Substitutions in a minibinder for the molybdopterin synthase catalytic subunit

The target is the metazoan molybdopterin synthase catalytic subunit.

Target sequence: MAQVTNDADIIEICHEPLDIAKLSSLVSTPSAGAISTFTGITRDNFEGKKVLRLEYDAYIPMAMSELKTICATIRNKWAVKKIAIFHRIGLVPVEEASVIIAISSAHRADSLAAVQFCIDTLKAKVPIWKKEIYEDGSTWKENRECSWSQSK

Starting binder: SEKEKILIKYQKEAIEFFGRKFANIEEMRKEATSKRSLAYVDRREKQELRWLRAAIRFLKELAQ

A model of the two together, with the target as the first chain:
Amino acid sequence: MAQVTNDADIIEICHEPLDIAKLSSLVSTPSAGAISTFTGITRDNFEGKKVLRLEYDAYIPMAMSELKTICATIRNKWAVKKIAIFHRIGLVPVEEASVIIAISSAHRADSLAAVQFCIDTLKAKVPIWKKEIYEDGSTWKENRECSWSQSK
Amino acid sequence: SEKEKILIKYQKEAIEFFGRKFANIEEMRKEATSKRSLAYVDRREKQELRWLRAAIRFLKELAQ
Repeated sequence: MAQVTNDADIIEICHEPLDIAKLSSLVSTPSAGAISTFTGITRDNFEGKKVLRLEYDAYIPMAMSELKTICATIRNKWAVKKIAIFHRIGLVPVEEASVIIAISSAHRADSLAAVQFCIDTLKAKVPIWKKEIYEDGSTWKENRECSWSQSK
Repeated sequence: SEKEKILIKYQKEAIEFFGRKFANIEEMRKEATSKRSLAYVDRREKQELRWLRAAIRFLKELAQ
């Protein structure tokens, strides 16, 4: 488990199930009129195969560093109040969340835009491995979270 | 110093993490019997090398 917490940026990589109510509470503040969220969940299918579960892995020090950079970039681009980014690693069953992002802002436009940027950048630049475990035992489809793996 | 202690810790963790990834790739290579399975192992190794190079850059920047 790795965690970086300050008054405004809350980042966690953990093995535990993720809780949207917790993240919403963490980013709530009197000056914010909006909270925008993204939840990445496991589907039971991919490219015609039945997915049993996902496995996630990360080199945590580098993944945490990249997530901190995302928070800094967001604050340079939008007027947000608090940012929470939680990513689960290890086994993530179908229907459970692998990632939850929550961002608060005075008005909805900033937090909506920031959430979209956050998840897109996370998938492009944060070194978190994803392995899909299929009903037929195949695991070869991996890592759609980082653009480095997309160079197939 | 505290920075040096953190750097040593992160270096040890990287060695252990990537050591496991490459050991797993060697196991997969030993069991690969088809052109498709060999191509998959080659892709996995290339991917792990890219992550390793990124981790080395991260550690070098942390050391500064």

All structures and binding changes come from computed predictions of each variant's interface, not from measurements.

Problem 1. How does the starting binder respond to F17V and F18I?

Solution. Predicted binding falls sharply, so the start is retained. Binder Phe17 lies against target Asp57, Ala58, Tyr59 and Trp129, and Phe18 shares the last two. The variant has no reliable pose, but its short, branched side chains probably cover these aromatics poorly.

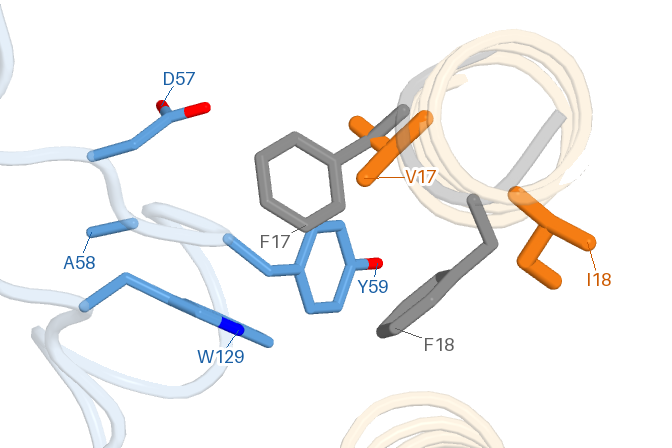
F17V and F18I are overlaid on the earlier pose by target Tyr59 and Trp129, with old side chains gray, new ones orange and target residues blue. The close-ups each come from a single predicted structure, whose polar contacts are dashed; a bond that most other predictions lack is treated as absent in the text.

Problem 2. What do E48K and F58K do?

Solution. The calculation strongly disfavors them and leaves the binder's placement uncertain. Binder Glu48 hydrogen-bonds to target Trp129, while Phe58 covers target Tyr59, Pro61, Met62 and Ser65. The lysines remove a hydrogen-bond acceptor and bring charge to a largely nonpolar patch, and either could be costly.

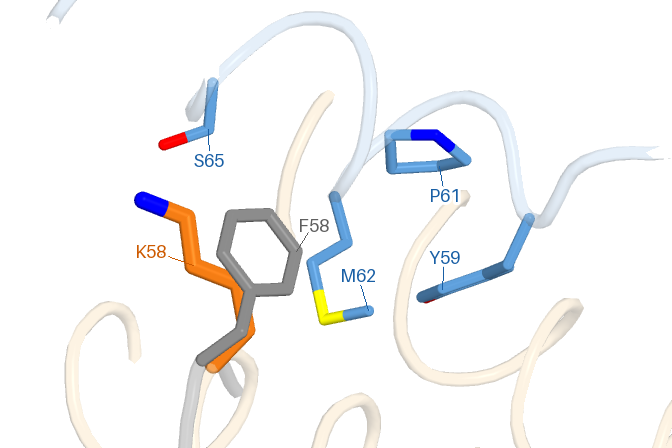
F58K is overlaid on the earlier pose near target Tyr59, Pro61 and Met62.

Problem 3. How do Y10F and R36L fare?

Solution. They come out far behind in the prediction, without a dependable pose. Phenylalanine lacks the hydroxyl with which binder Tyr10 presumably bonds to the backbone of target Tyr59. Binder Arg36 has no stable contact, though its replacement may also matter.

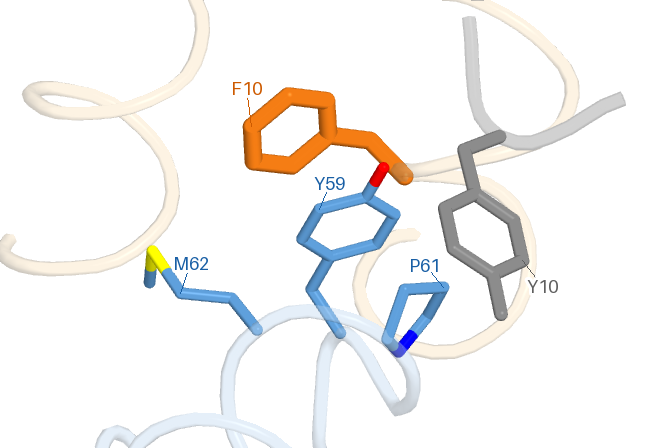
Y10F is overlaid on the earlier pose beside target Tyr59 and Pro61.

Problem 4. What follows from A14V with R44Y?

Solution. The pair is expected to reduce affinity greatly. Binder Ala14 sits against target Tyr59, whereas Arg44 has no consistent partner. Valine may crowd the target's ring, but the variant's placement is too uncertain to tell.

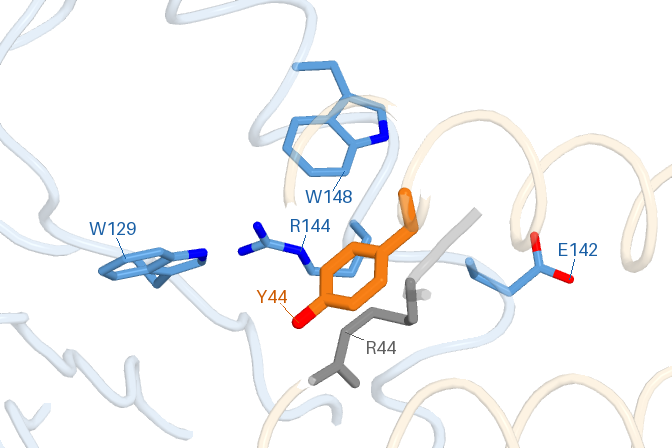
R44Y appears with target Trp129, Glu142, Arg144 and Trp148.

Problem 5. Where do F17W and R36S rank?

Solution. They land far behind the start in the prediction, with no settled pose. Tryptophan is aromatic but may be too bulky for binder Phe17's place by target Tyr59 and Trp129. The loss of binder Arg36 again clouds the interpretation.

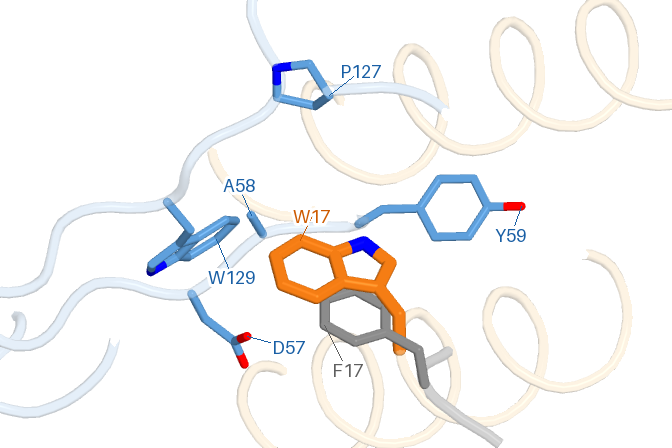
F17W is shown with target Asp57, Tyr59 and Trp129.

Problem 6. What is the effect of Y40L and F58V?

Solution. They are predicted to diminish binding severely. Binder Tyr40 rests on target Trp140, and Phe58 on the patch around target Pro61. No trustworthy pose emerges, perhaps because the smaller side chains cannot span these surfaces.

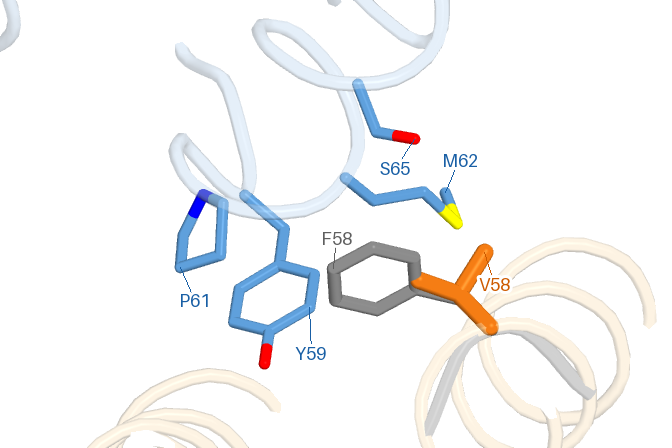
F58V is overlaid on the earlier pose by target Pro61 and Met62.

Problem 7. How about Q47L with F58N?

Solution. This variant is heavily disfavored by the calculation and cannot be placed reliably. Binder Gln47 touches target Ser149, a polar neighbor that may not suit leucine. Asparagine at binder position 58 likely offers too little nonpolar surface to target Pro61 and Met62.

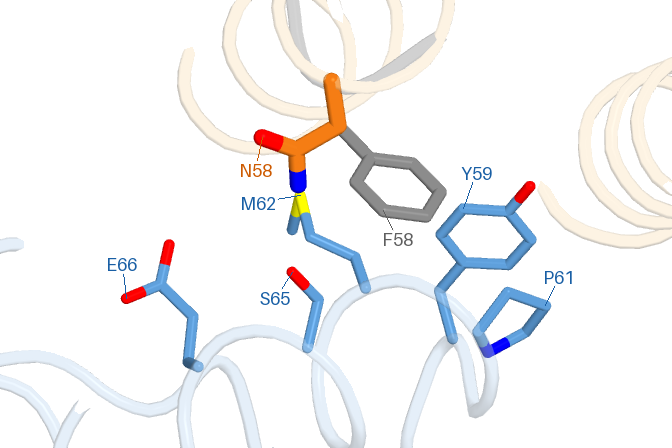
F58N is overlaid on the earlier pose near target Pro61, Met62 and Ser65.

Problem 8. What happens with Q11E and R44K?

Solution. They are predicted to boost binding, and both carry forward into the best design so far. Neither position holds a steady contact before or after. The pose shifts, loosening binder Phe18 from target Tyr59 and binder Ala54 from target Met62. These contacts do not explain the gain.

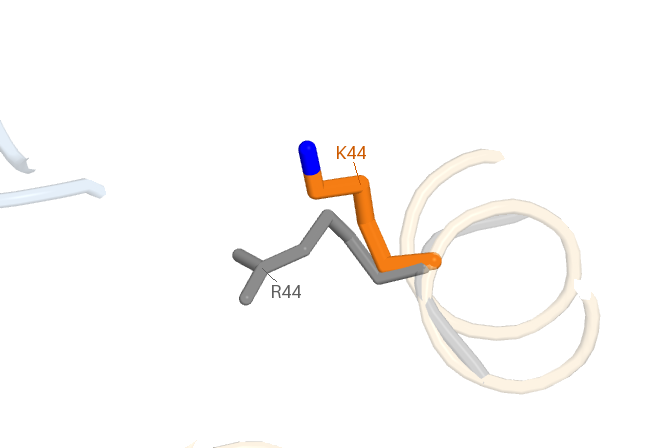
R44K is shown with the old binder laid onto the new pose.

Problem 9. How do Y10L and E13N affect this design?

Solution. Expected affinity drops steeply. Binder Leu10 still meets target Pro61 but loses the backbone hydrogen bond to target Tyr59, while position 13 only grazes both, as before. Binder Phe18 gains contact with Tyr59 as Phe58 loses it. Together with trial 3, this suggests that the Tyr10 hydroxyl matters.

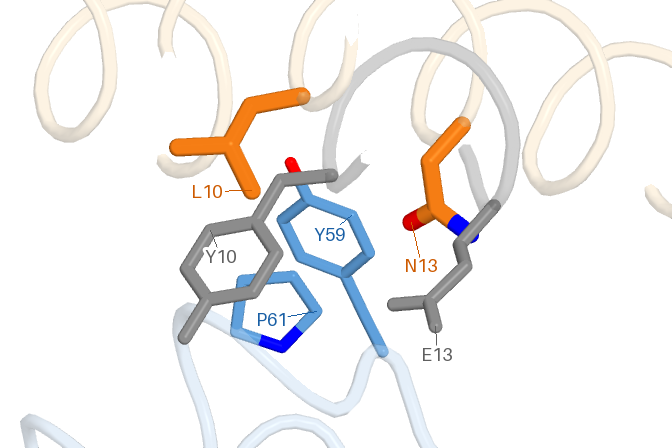
Y10L and E13N appear beside target Tyr59 and Pro61.

Problem 10. What do F17S and F18Y bring?

Solution. The prediction puts them far behind and yields no clear pose. Binder Phe18 now only brushes the target, so the likelier cause is that serine cannot replace Phe17's broad contact with target Tyr59 and Trp129.

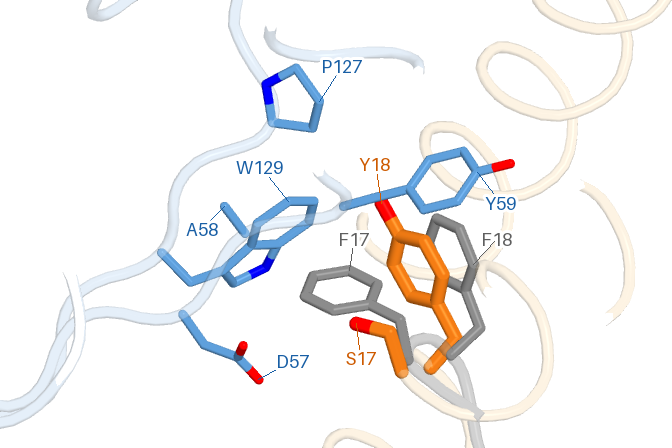
F17S and F18Y are overlaid on the earlier pose by target Tyr59 and Trp129.

Problem 11. How does E13D with F58L compare?

Solution. It is strongly disfavored by the calculation. Binder Leu58 keeps target Pro61, Met62 and Ser65 but misses Tyr59, and binder Asp13 remains peripheral. The pose also moves, separating binder Ser37 from target Trp140. Hydrophobicity alone may be insufficient at position 58.

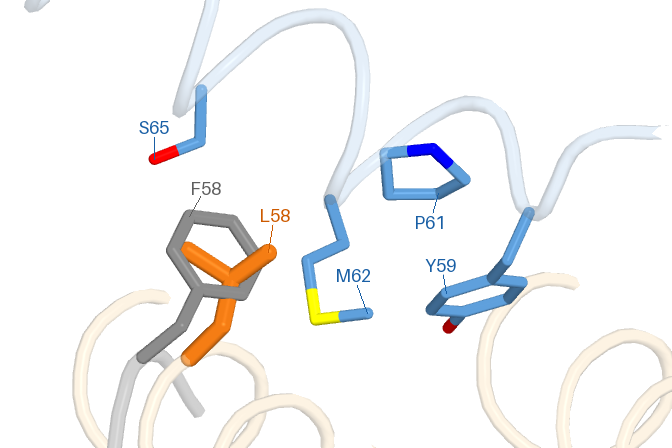
F58L is shown with target Tyr59, Pro61, Met62 and Ser65.

Problem 12. What comes of K21T and Y40R?

Solution. They are expected to enhance affinity greatly, and both are kept. Binder Thr21 gives up lysine's salt bridge to target Asp57 but stays against Trp129. Binder Tyr40 has no steady partner by this stage, whereas Arg40 lies on target Phe46 and forms a salt bridge with Glu132.

As the pose shifts, binder Glu13, Phe17 and Asn24 gain target Tyr59, Pro127 and Trp129 respectively, while binder Glu48 loses its hydrogen bond. The benefit could come from the new charge pair, the repositioning or both.

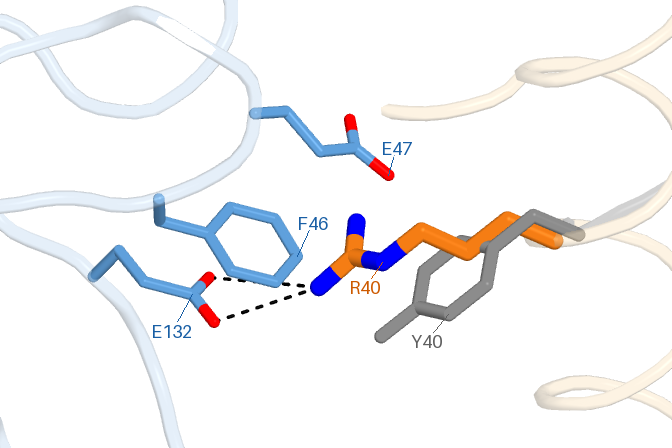
Y40R appears near target Phe46 and Glu132, with the old binder laid onto the new pose.

Problem 13. Where do E27V and F58I leave the design?

Solution. It comes out behind in the prediction. Binder Val27 loses glutamate's contact with target Trp140, and Ile58 retains only target Met62. Binder Trp51 also reaches Met62, apparently without making up the difference.

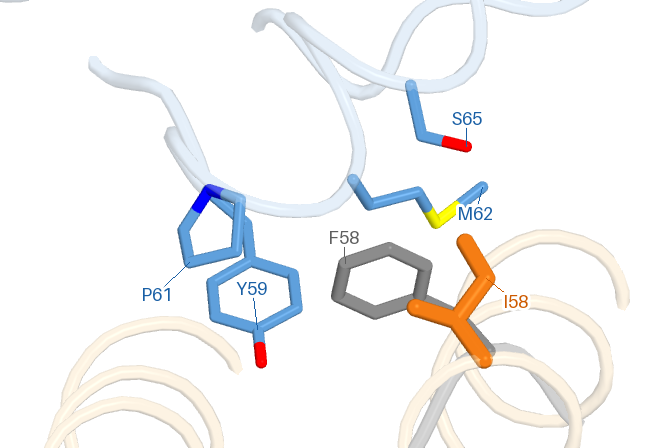
F58I is shown beside target Tyr59, Pro61 and Met62.

Problem 14. How do E13T and F17M perform?

Solution. They are predicted to diminish binding substantially. Binder Thr13 keeps target Tyr59, and Met17 keeps all of phenylalanine's partners except target Pro127. However, the pose changes, and binder Asn24, Ile25 and Met28 leave target Trp129. A rigid ring at position 17 may help seat the first helix.

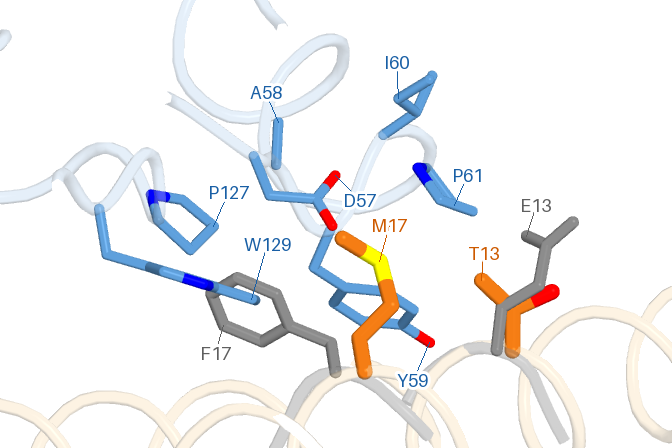
F17M and E13T appear with target Tyr59, Pro127 and Trp129.

Problem 15. What results from R36L with R40Y?

Solution. The calculation disfavors them by a wide margin and gives no dependable pose. Tyrosine cannot preserve binder Arg40's salt bridge with target Glu132. Binder Arg36 only skims target Glu47, but removing both positive charges may weaken attraction to these acidic residues.

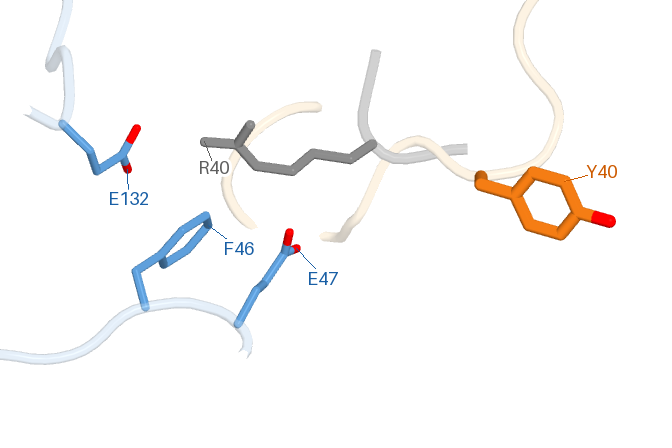
R40Y is overlaid on the earlier pose by target Phe46, Glu47 and Glu132.

Problem 16. What do N24T and W51H change?

Solution. A large reduction in affinity is expected. Binder Trp51 spans target Val126, Pro127 and Ile128, whereas the smaller, more polar histidine reaches only Pro127. Binder Thr24 keeps target Trp129 but loses Trp140, and binder Arg40 loses its partners too. Reduced coverage at either substituted site could be responsible.

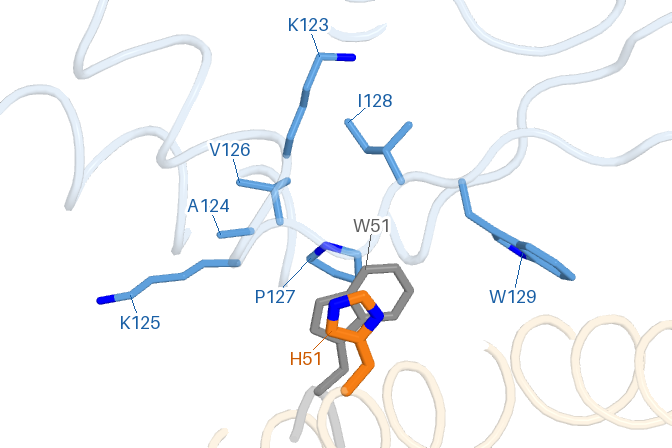
W51H is shown with target Val126, Pro127 and Ile128.

Problem 17. What results from R40Y with E48L?

Solution. The pair is favored by the calculation, and both are kept. Binder Tyr40 retains target Phe46, adds Trp140 and replaces the Glu132 salt bridge with a hydrogen bond. Binder Leu48 settles against target Trp129, which glutamate hardly reaches. That tryptophan also gains a hydrogen bond from binder Asn24 while losing binder Met28.

Since R40Y also appears in trial 15, the accompanying substitution evidently matters. Nonpolar Leu48 may help, losing Arg36 may hurt, or both.

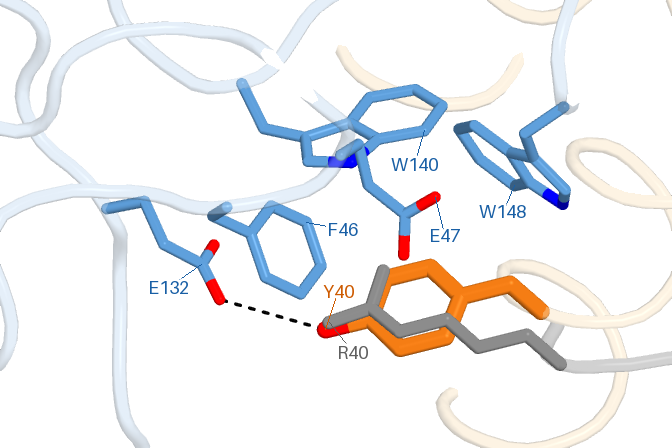
R40Y appears with target Phe46, Glu132 and Trp140.

The best design overall comes from trial 17 and is far ahead of the start in the prediction. It carries Q11E, K21T, R44K and E48L, with position 40 back at tyrosine.

Final binder: SEKEKILIKYEKEAIEFFGRTFANIEEMRKEATSKRSLAYVDRKEKQLLRWLRAAIRFLKELAQ

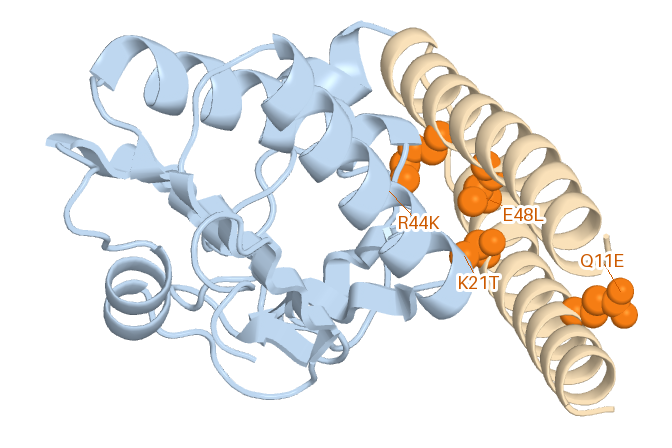
The final complex shows the target in pale blue and the binder in pale orange, with side chains that differ from the start as orange spheres.

The predictions favor an aromatic binding face, although paired substitutions make each residue's role an inference. Around target Tyr59, they favor binder Tyr10 for its hydrogen bond, a small Ala14, and the rings of Phe17 and Phe58. Along target Val126 to Trp129, they favor a broad Trp51 on the binder, with nonpolar Leu48, compact Thr21 and hydrogen-bonding Asn24. Binder position 40 appears to suit arginine or tyrosine, depending on context, since each can lie on target Phe46 while offering Glu132 a polar partner.

The predictions advise against variants that replace binder Phe17 or Phe58, even with other hydrophobic residues, remove the Tyr10 hydroxyl or shrink Trp51. They also favor keeping binder Arg36, which touches target Trp148 in the final model, because every variant lacking it falls far behind.